The target is a DUF1364 domain-containing protein from Rhodobacterales.

Target sequence: MTIFIQNPALLPKVRSRALLDAAKDMPCTLRIASFLPGGKCSPQPTVVPCHIKSVGKGMGSKSSDLHVAAGCQACHDILDWRDKHGAEYIADRYAAALAWQVVNAIYETQHRWVEAGLIEVPGAEILK

Starting nanobody, numbered sequentially along the chain: QVQLVETGGGLVQAGGSLRLSCATSGFISSLNIMGWYRQAPGKERELVASITGIDIADYADSVKGRFTISRDNAKNTISLEMNSLKPDDTAVYYCNILGPPPGEADNWGQGTQVTVSS

The two are predicted to dock like this:
Amino acid sequence: MTIFIQNPALLPKVRSRALLDAAKDMPCTLRIASFLPGGKCSPQPTVVPCHIKSVGKGMGSKSSDLHVAAGCQACHDILDWRDKHGAEYIADRYAAALAWQVVNAIYETQHRWVEAGLIEVPGAEILK
Amino acid sequence: QVQLVETGGGLVQAGGSLRLSCATSGFISSLNIMGWYRQAPGKERELVASITGIDIADYADSVKGRFTISRDNAKNTISLEMNSLKPDDTAVYYCNILGPPPGEADNWGQGTQVTVSS
Repeated sequence: MTIFIQNPALLPKVRSRALLDAAKDMPCTLRIASFLPGGKCSPQPTVVPCHIKSVGKGMGSKSSDLHVAAGCQACHDILDWRDKHGAEYIADRYAAALAWQVVNAIYETQHRWVEAGLIEVPGAEILK
Repeated sequence: QVQLVETGGGLVQAGGSLRLSCATSGFISSLNIMGWYRQAPGKERELVASITGIDIADYADSVKGRFTISRDNAKNTISLEMNSLKPDDTAVYYCNILGPPPGEADNWGQGTQVTVSS
């Protein structure tokens, strides 16, 4: 009987400067600043690759470059709790929406990498 | 562009109920988070309820326990059932996608007026 849950922080990690550099040219995919009253994304060029943390709080290592979301300053500050009031407002009221939007941001970032040819899926086609 | 049409508003006495409906045209992915917002005169538009693509709902403190958001993917509609209405709930109500892309941030319908009298 095995009751141990795999630690996602132990999964093989991808490192790619090309992926991270491309994320800086994307629009913000997080867009969680708009969950705040009167909130909005920061204007370009504030978008950076935001590594989404794994569930195992770690030894300070970053997650895989596959698990970044392109995020503007305002959204990144919320996600990392540097904007404590914004993060608390959302976490207290819209936790499910926050979690779902982070998943969507990873999906959108990965989709944009595929469109840019930085990730290739053998045998796949892009459906429009 | 997705078009959004809100209906079901009206005048109701305090303690009453209303059911708002939002018809969407164009493609709305099941991954989108949908929400109901409201805006009272002189105030900023605020999110009051949201629903994820797997039907998990969140609510603002001021409406929790009184409002219920629901999603009907077959009809492309989002609903807001409002019970135990208070005069402070008076506002124009709007539906929209949460976290719209920057070019889509101003894509709003006309909204539907809800007025709750004492």

All structures and binding effects here are computational predictions, with none measured in a laboratory.

## Candidate 1: L31F+P100G

The binder's L31, in CDR1, packs against target W100 and makes backbone hydrogen bonds with W100 and N104. Its P100, in CDR3, grazes target R31 and S34. Would L31F+P100G hurt the binder's grip?

No, it is predicted to improve it, and this candidate replaces the starting design as the reference. F31 keeps the hydrogen bonds and rests against target Y107. G100 and G99 gain backbone hydrogen bonds to target R31 and Q101, respectively. Glycine may free the loop to approach the target, but neither swap can be credited alone.

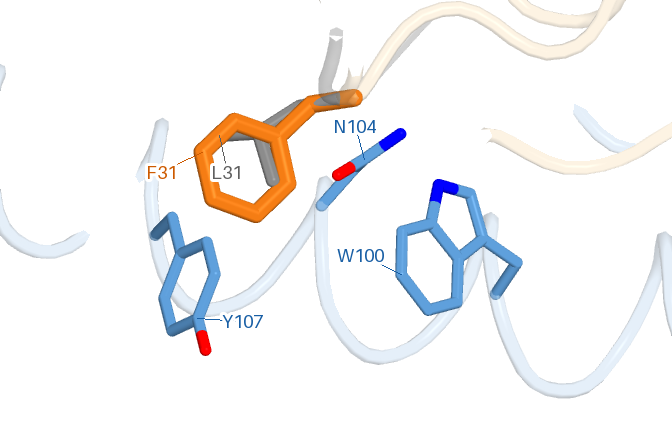
L31F beside target W100, N104 and Y107, with the old side chain gray, the new one orange and target residues blue. The close-ups each come from a single predicted structure, whose polar contacts are dashed; the text counts only contacts that most of the models share.

## Candidate 2: S30D+F31L

In CDR1, S30 brushes target W100, while F31 lies against Y107. True or false: S30D+F31L binds less tightly than the reference.

False; predicted binding is roughly equal, so the reference stays. D30 remains peripheral, L31 makes the same contacts as F31, and binder R45 gains a backbone hydrogen bond with target G38. An aromatic ring at 31 seems dispensable.

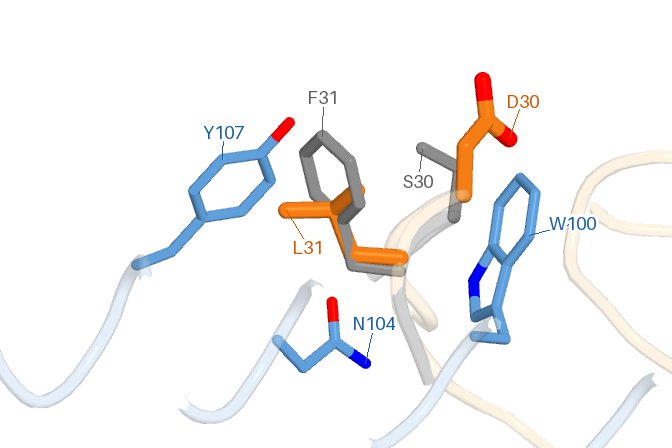
S30D+F31L with target W100, N104 and Y107.

## Candidate 3: I56G

CDR2's I56 sits against target A96. Does I56G disrupt association?

Yes, modelled association suffers. G56 makes no lasting contact, so the likely cost is the lost hydrophobic cover over A96.

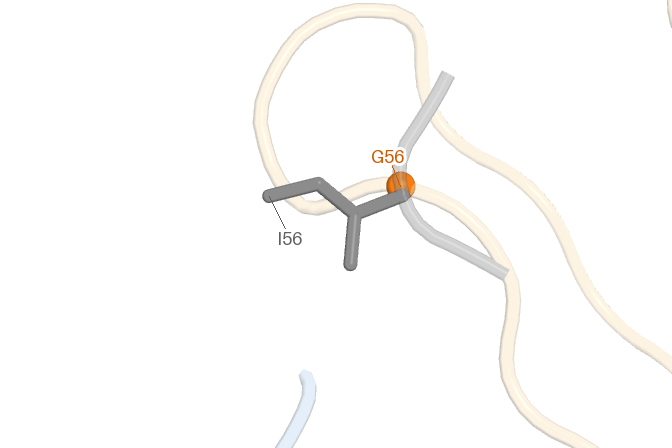
I56G, with the old binder laid onto the new pose and no target residue close enough to draw.

## Candidate 4: T52M

T52, also in CDR2, nestles against target A96 and W100. Does T52M weaken or strengthen binding?

It sharply weakens predicted binding. No reliable bound arrangement emerges, so there are no contacts to explain why. Methionine's flexible chain may fit this spot poorly.

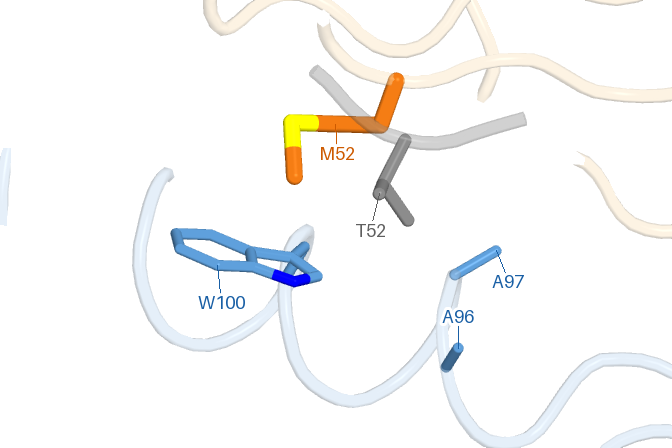
T52M with target A96, A97 and W100.

## Candidate 5: D58M+Y59L

CDR2's D58 lies against target R93, Y94 and A96 and hydrogen-bonds to the backbone of A96 and A97. Its neighbor Y59 skims R93 and Y94. Consider D58M+Y59L: does it raise, lower or preserve binding?

It greatly lowers predicted binding, leaving the complex's structure uncertain. Aspartate suits exposed backbone NH groups near the start of a helix, and methionine is a poor substitute for that job. Y59L may also contribute.

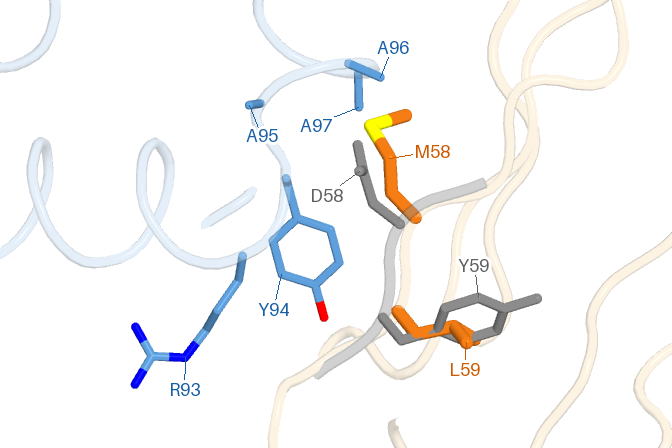
D58M+Y59L laid onto the earlier design's pose, with target R93, Y94, A95, A96 and A97.

## Candidate 6: G53K

G53 in CDR2 only just reaches target W100. Is G53K worth synthesizing for tighter binding?

No, it is expected to bind worse. K53 does pack against W100, so contacts alone do not explain the loss. A long, charged side chain may be costly beside this largely nonpolar ring.

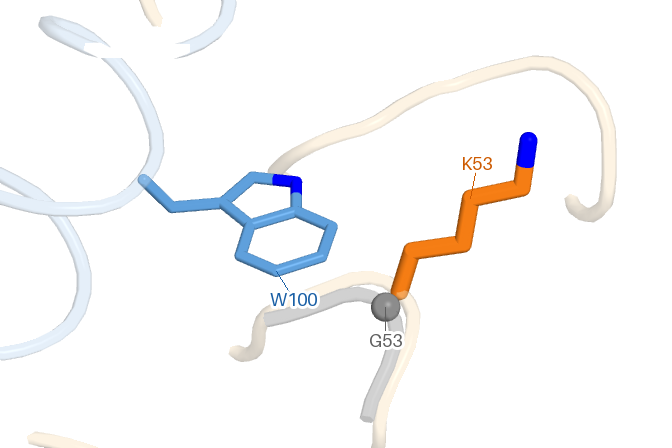
G53K with target W100.

## Candidate 7: G53A

The same glycine at the edge of target W100 now becomes alanine. Would G53A hurt the binder's grip?

No, predicted binding holds steady, and the reference is unchanged. A53 also meets W100, which suggests that lysine's length or charge caused its penalty. A methyl group fits but adds no evident benefit.

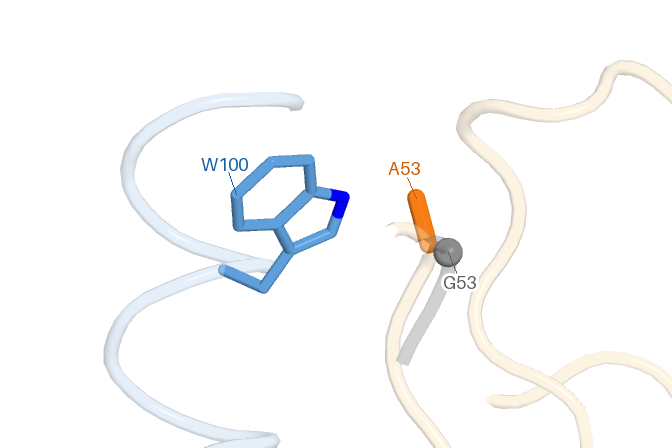
G53A with target W100.

## Candidate 8: D58F+P101Y

D58 hydrogen-bonds to the target backbone at A96 and A97, and CDR3's P101 leans on target R31. True or false: D58F+P101Y binds less tightly than the reference.

True, it is predicted to bind less tightly. The binder shifts: F58 packs against target A96, A97 and W100 without the hydrogen bonds, and Y101 finds no stable partner. Binder T52 and I56 leave A96, and F31 loses its bond to W100. New contacts with target H111 and K40 apparently cannot compensate. Losing aspartate is again a plausible cause, though it is not isolated.

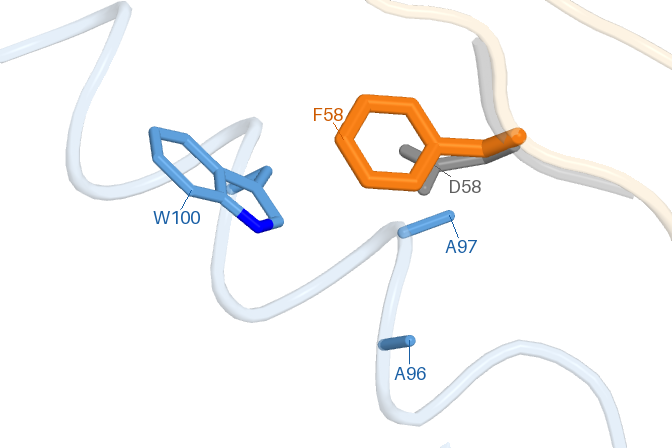
D58F with target A96, A97 and W100, the old binder laid onto the new pose.

## Candidate 9: F31N

The binder's F31 rests on target Y107 while its backbone bonds to W100 and N104. Does F31N disrupt association?

No, modelled association improves, and this becomes the reference. N31 keeps the backbone bonds and gives up the Y107 packing, so the contacts do not account for the gain. Perhaps a small polar side chain is more comfortable here.

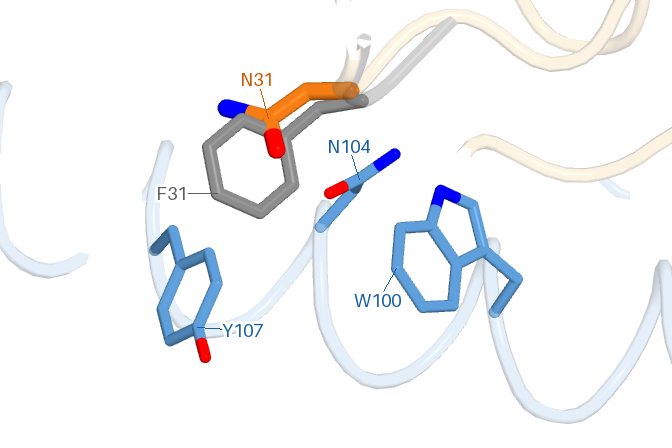
F31N with target W100, N104 and Y107.

## Candidate 10: T52F+P102G

T52 touches target A96 and W100, while CDR3's P102 grazes target R31. Does T52F+P102G weaken or strengthen binding?

Neither; the prediction is level, and the reference stands. F52 contacts W100 but not A96, and G102 stays marginal. Binder E44 gains contact with target P37, while N31 loses its bond to W100 and I54 and I56 lose their packing. The ring may make up for these losses, and bulk alone seems not to explain the T52M result.

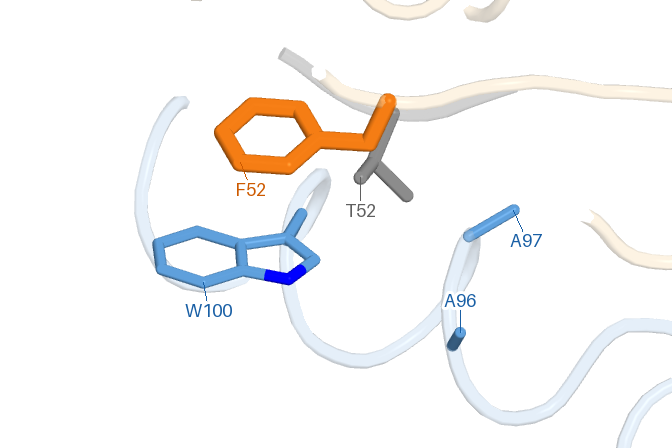
T52F with target A96, A97 and W100.

## Candidate 11: S50A+L98V

CDR2's S50 lightly touches target Y94 and A97, and CDR3's L98 packs against target F35. Consider S50A+L98V: does it raise, lower or preserve binding?

It raises predicted binding and becomes the reference. Both new residues keep the old contacts, while D58 gains a hydrogen bond to the backbone of target A95 and G99 bonds to target S34. Smaller side chains may let the surfaces settle closer, though either swap could be responsible.

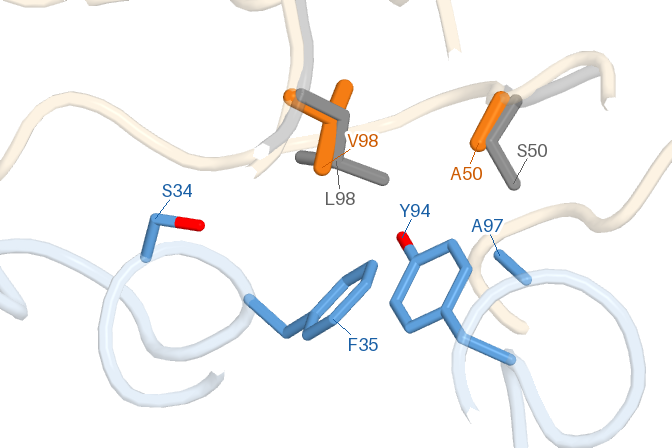
S50A+L98V with target S34, F35, Y94 and A97.

## Candidate 12: G99D+G100D

In CDR3, G99 makes backbone hydrogen bonds with target R31, S34 and Q101, and G100 with R31. Is G99D+G100D worth synthesizing for tighter binding?

No, it is predicted to bind far worse. D99 keeps only the bond to R31 and packs against Q101, D100 barely reaches R31, and binder N31 loses its bond to target N104. Gains elsewhere, including a backbone bond from V98 to target S34, fall short. Neither aspartate forms a salt bridge with the arginine, and the loop probably needs glycine's compactness and flexibility.

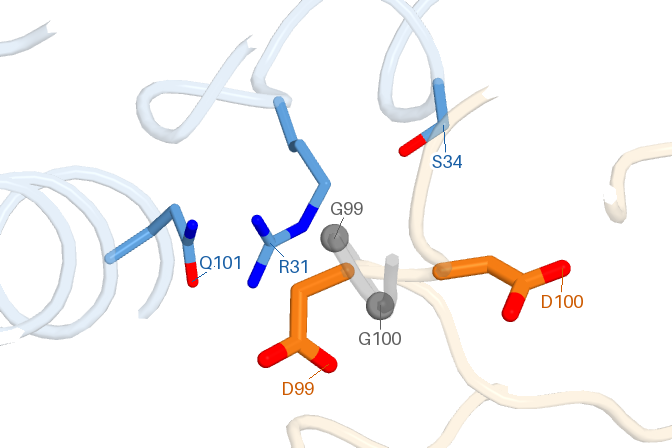
G99D+G100D with target R31, S34 and Q101.

## Candidate 13: I33M+E104Q

CDR1's I33 packs against target A97, W100 and Q101, whereas CDR3's E104 has no regular contact. Would I33M+E104Q hurt the binder's grip?

No, computed binding holds steady, so the reference remains. M33 trades target Q101 for F35, Q104 stays clear of the target, and G99 loses its bond to S34. Methionine seems to supply comparable hydrophobic bulk.

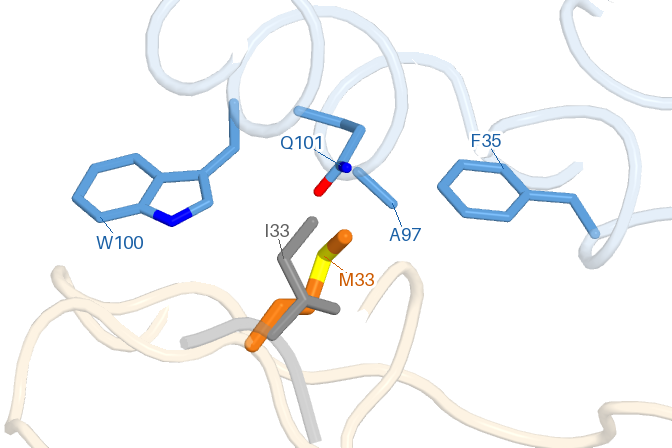
I33M with target F35, A97, W100 and Q101.

## Candidate 14: I54V

CDR2's I54 lies against target W100. True or false: I54V binds less tightly than the reference.

False; predicted binding is about equal, and the swap is not kept. V54 still reaches W100, so isoleucine's extra carbon appears unnecessary.

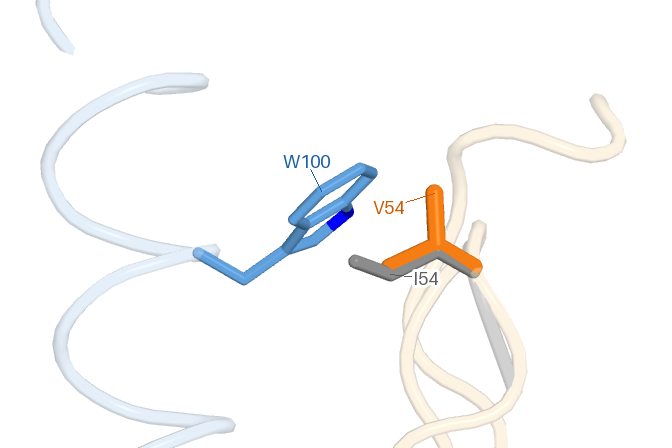
I54V with target W100.

## Candidate 15: I33S+G100D

The binder's I33 covers target A97, W100 and Q101, and its G100 backbone bonds to target R31. Does I33S+G100D disrupt association?

Yes, association is predicted to weaken. S33 merely brushes W100, and G99 loses its bond to Q101. D100 keeps the R31 bond, while binder P102 gains contact with target P27 and R31. Lost hydrophobic packing at 33 is a likely cause, but G100D may share the blame.

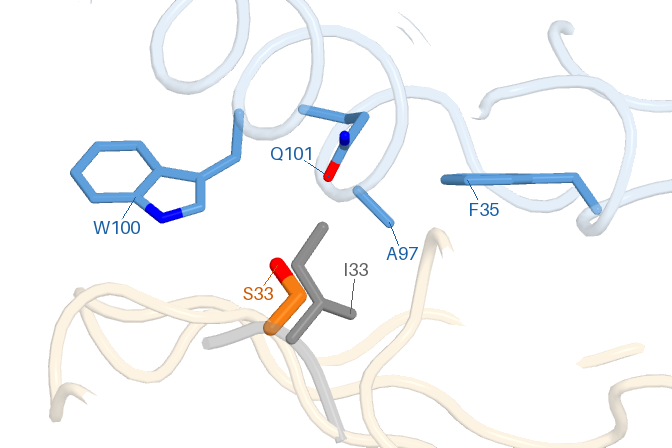
I33S with target F35, A97, W100 and Q101.

## Candidate 16: I54L+E104Q

I54 rests on target W100, and binder E104 has no consistent partner. Does I54L+E104Q weaken or strengthen binding?

Neither; modelled binding is steady, and the reference stays. L54 keeps the W100 contact and Q104 remains uninvolved. Position 54 appears indifferent to the branching of its aliphatic side chain.

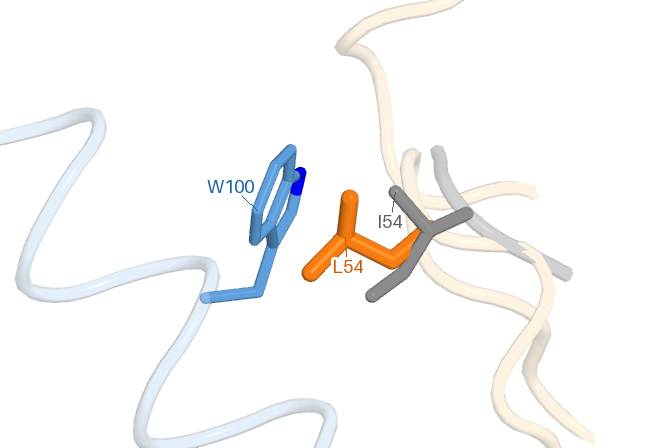
I54L with target W100.

## What this target wants

Candidate 11 is the best design, carrying L31N+S50A+L98V+P100G relative to the start. It is predicted to bind far better than the starting nanobody, with a confidently modelled interface.

Final sequence: QVQLVETGGGLVQAGGSLRLSCATSGFISSNNIMGWYRQAPGKERELVAAITGIDIADYADSVKGRFTISRDNAKNTISLEMNSLKPDDTAVYYCNIVGGPPGEADNWGQGTQVTVSS

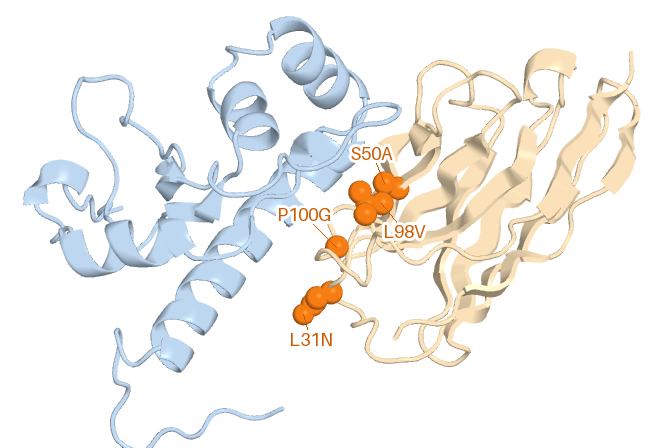
The final complex, with the target pale blue, the binder pale orange and side chains that differ from the start as orange spheres.

The predictions favor hydrophobic cover over target A96, A97 and W100: isoleucine or methionine at binder position 33, isoleucine, valine or leucine at 54, and isoleucine at 56. Threonine suits 52, and glycine or alanine suits 53.

They also favor hydrogen bonds involving backbone atoms. Binder D58 engages the target backbone from A95 to A97, N31 holds W100 and N104, and G99 and G100 reach the patch formed by target R31, S34 and Q101. Alanine at 50 and valine at 98, the latter against target F35, are favored as a pair. Framework contacts, never changed directly, complete the interface: binder E44 to E46 meet target P37 and G38, L47 and A60 bond to Y94, and D61 forms a salt bridge with R93.

The predictions argue against methionine at 52, lysine at 53 and glycine at 56. From paired swaps, they also caution against hydrophobic replacements for D58, serine at 33 and aspartates at 99 and 100.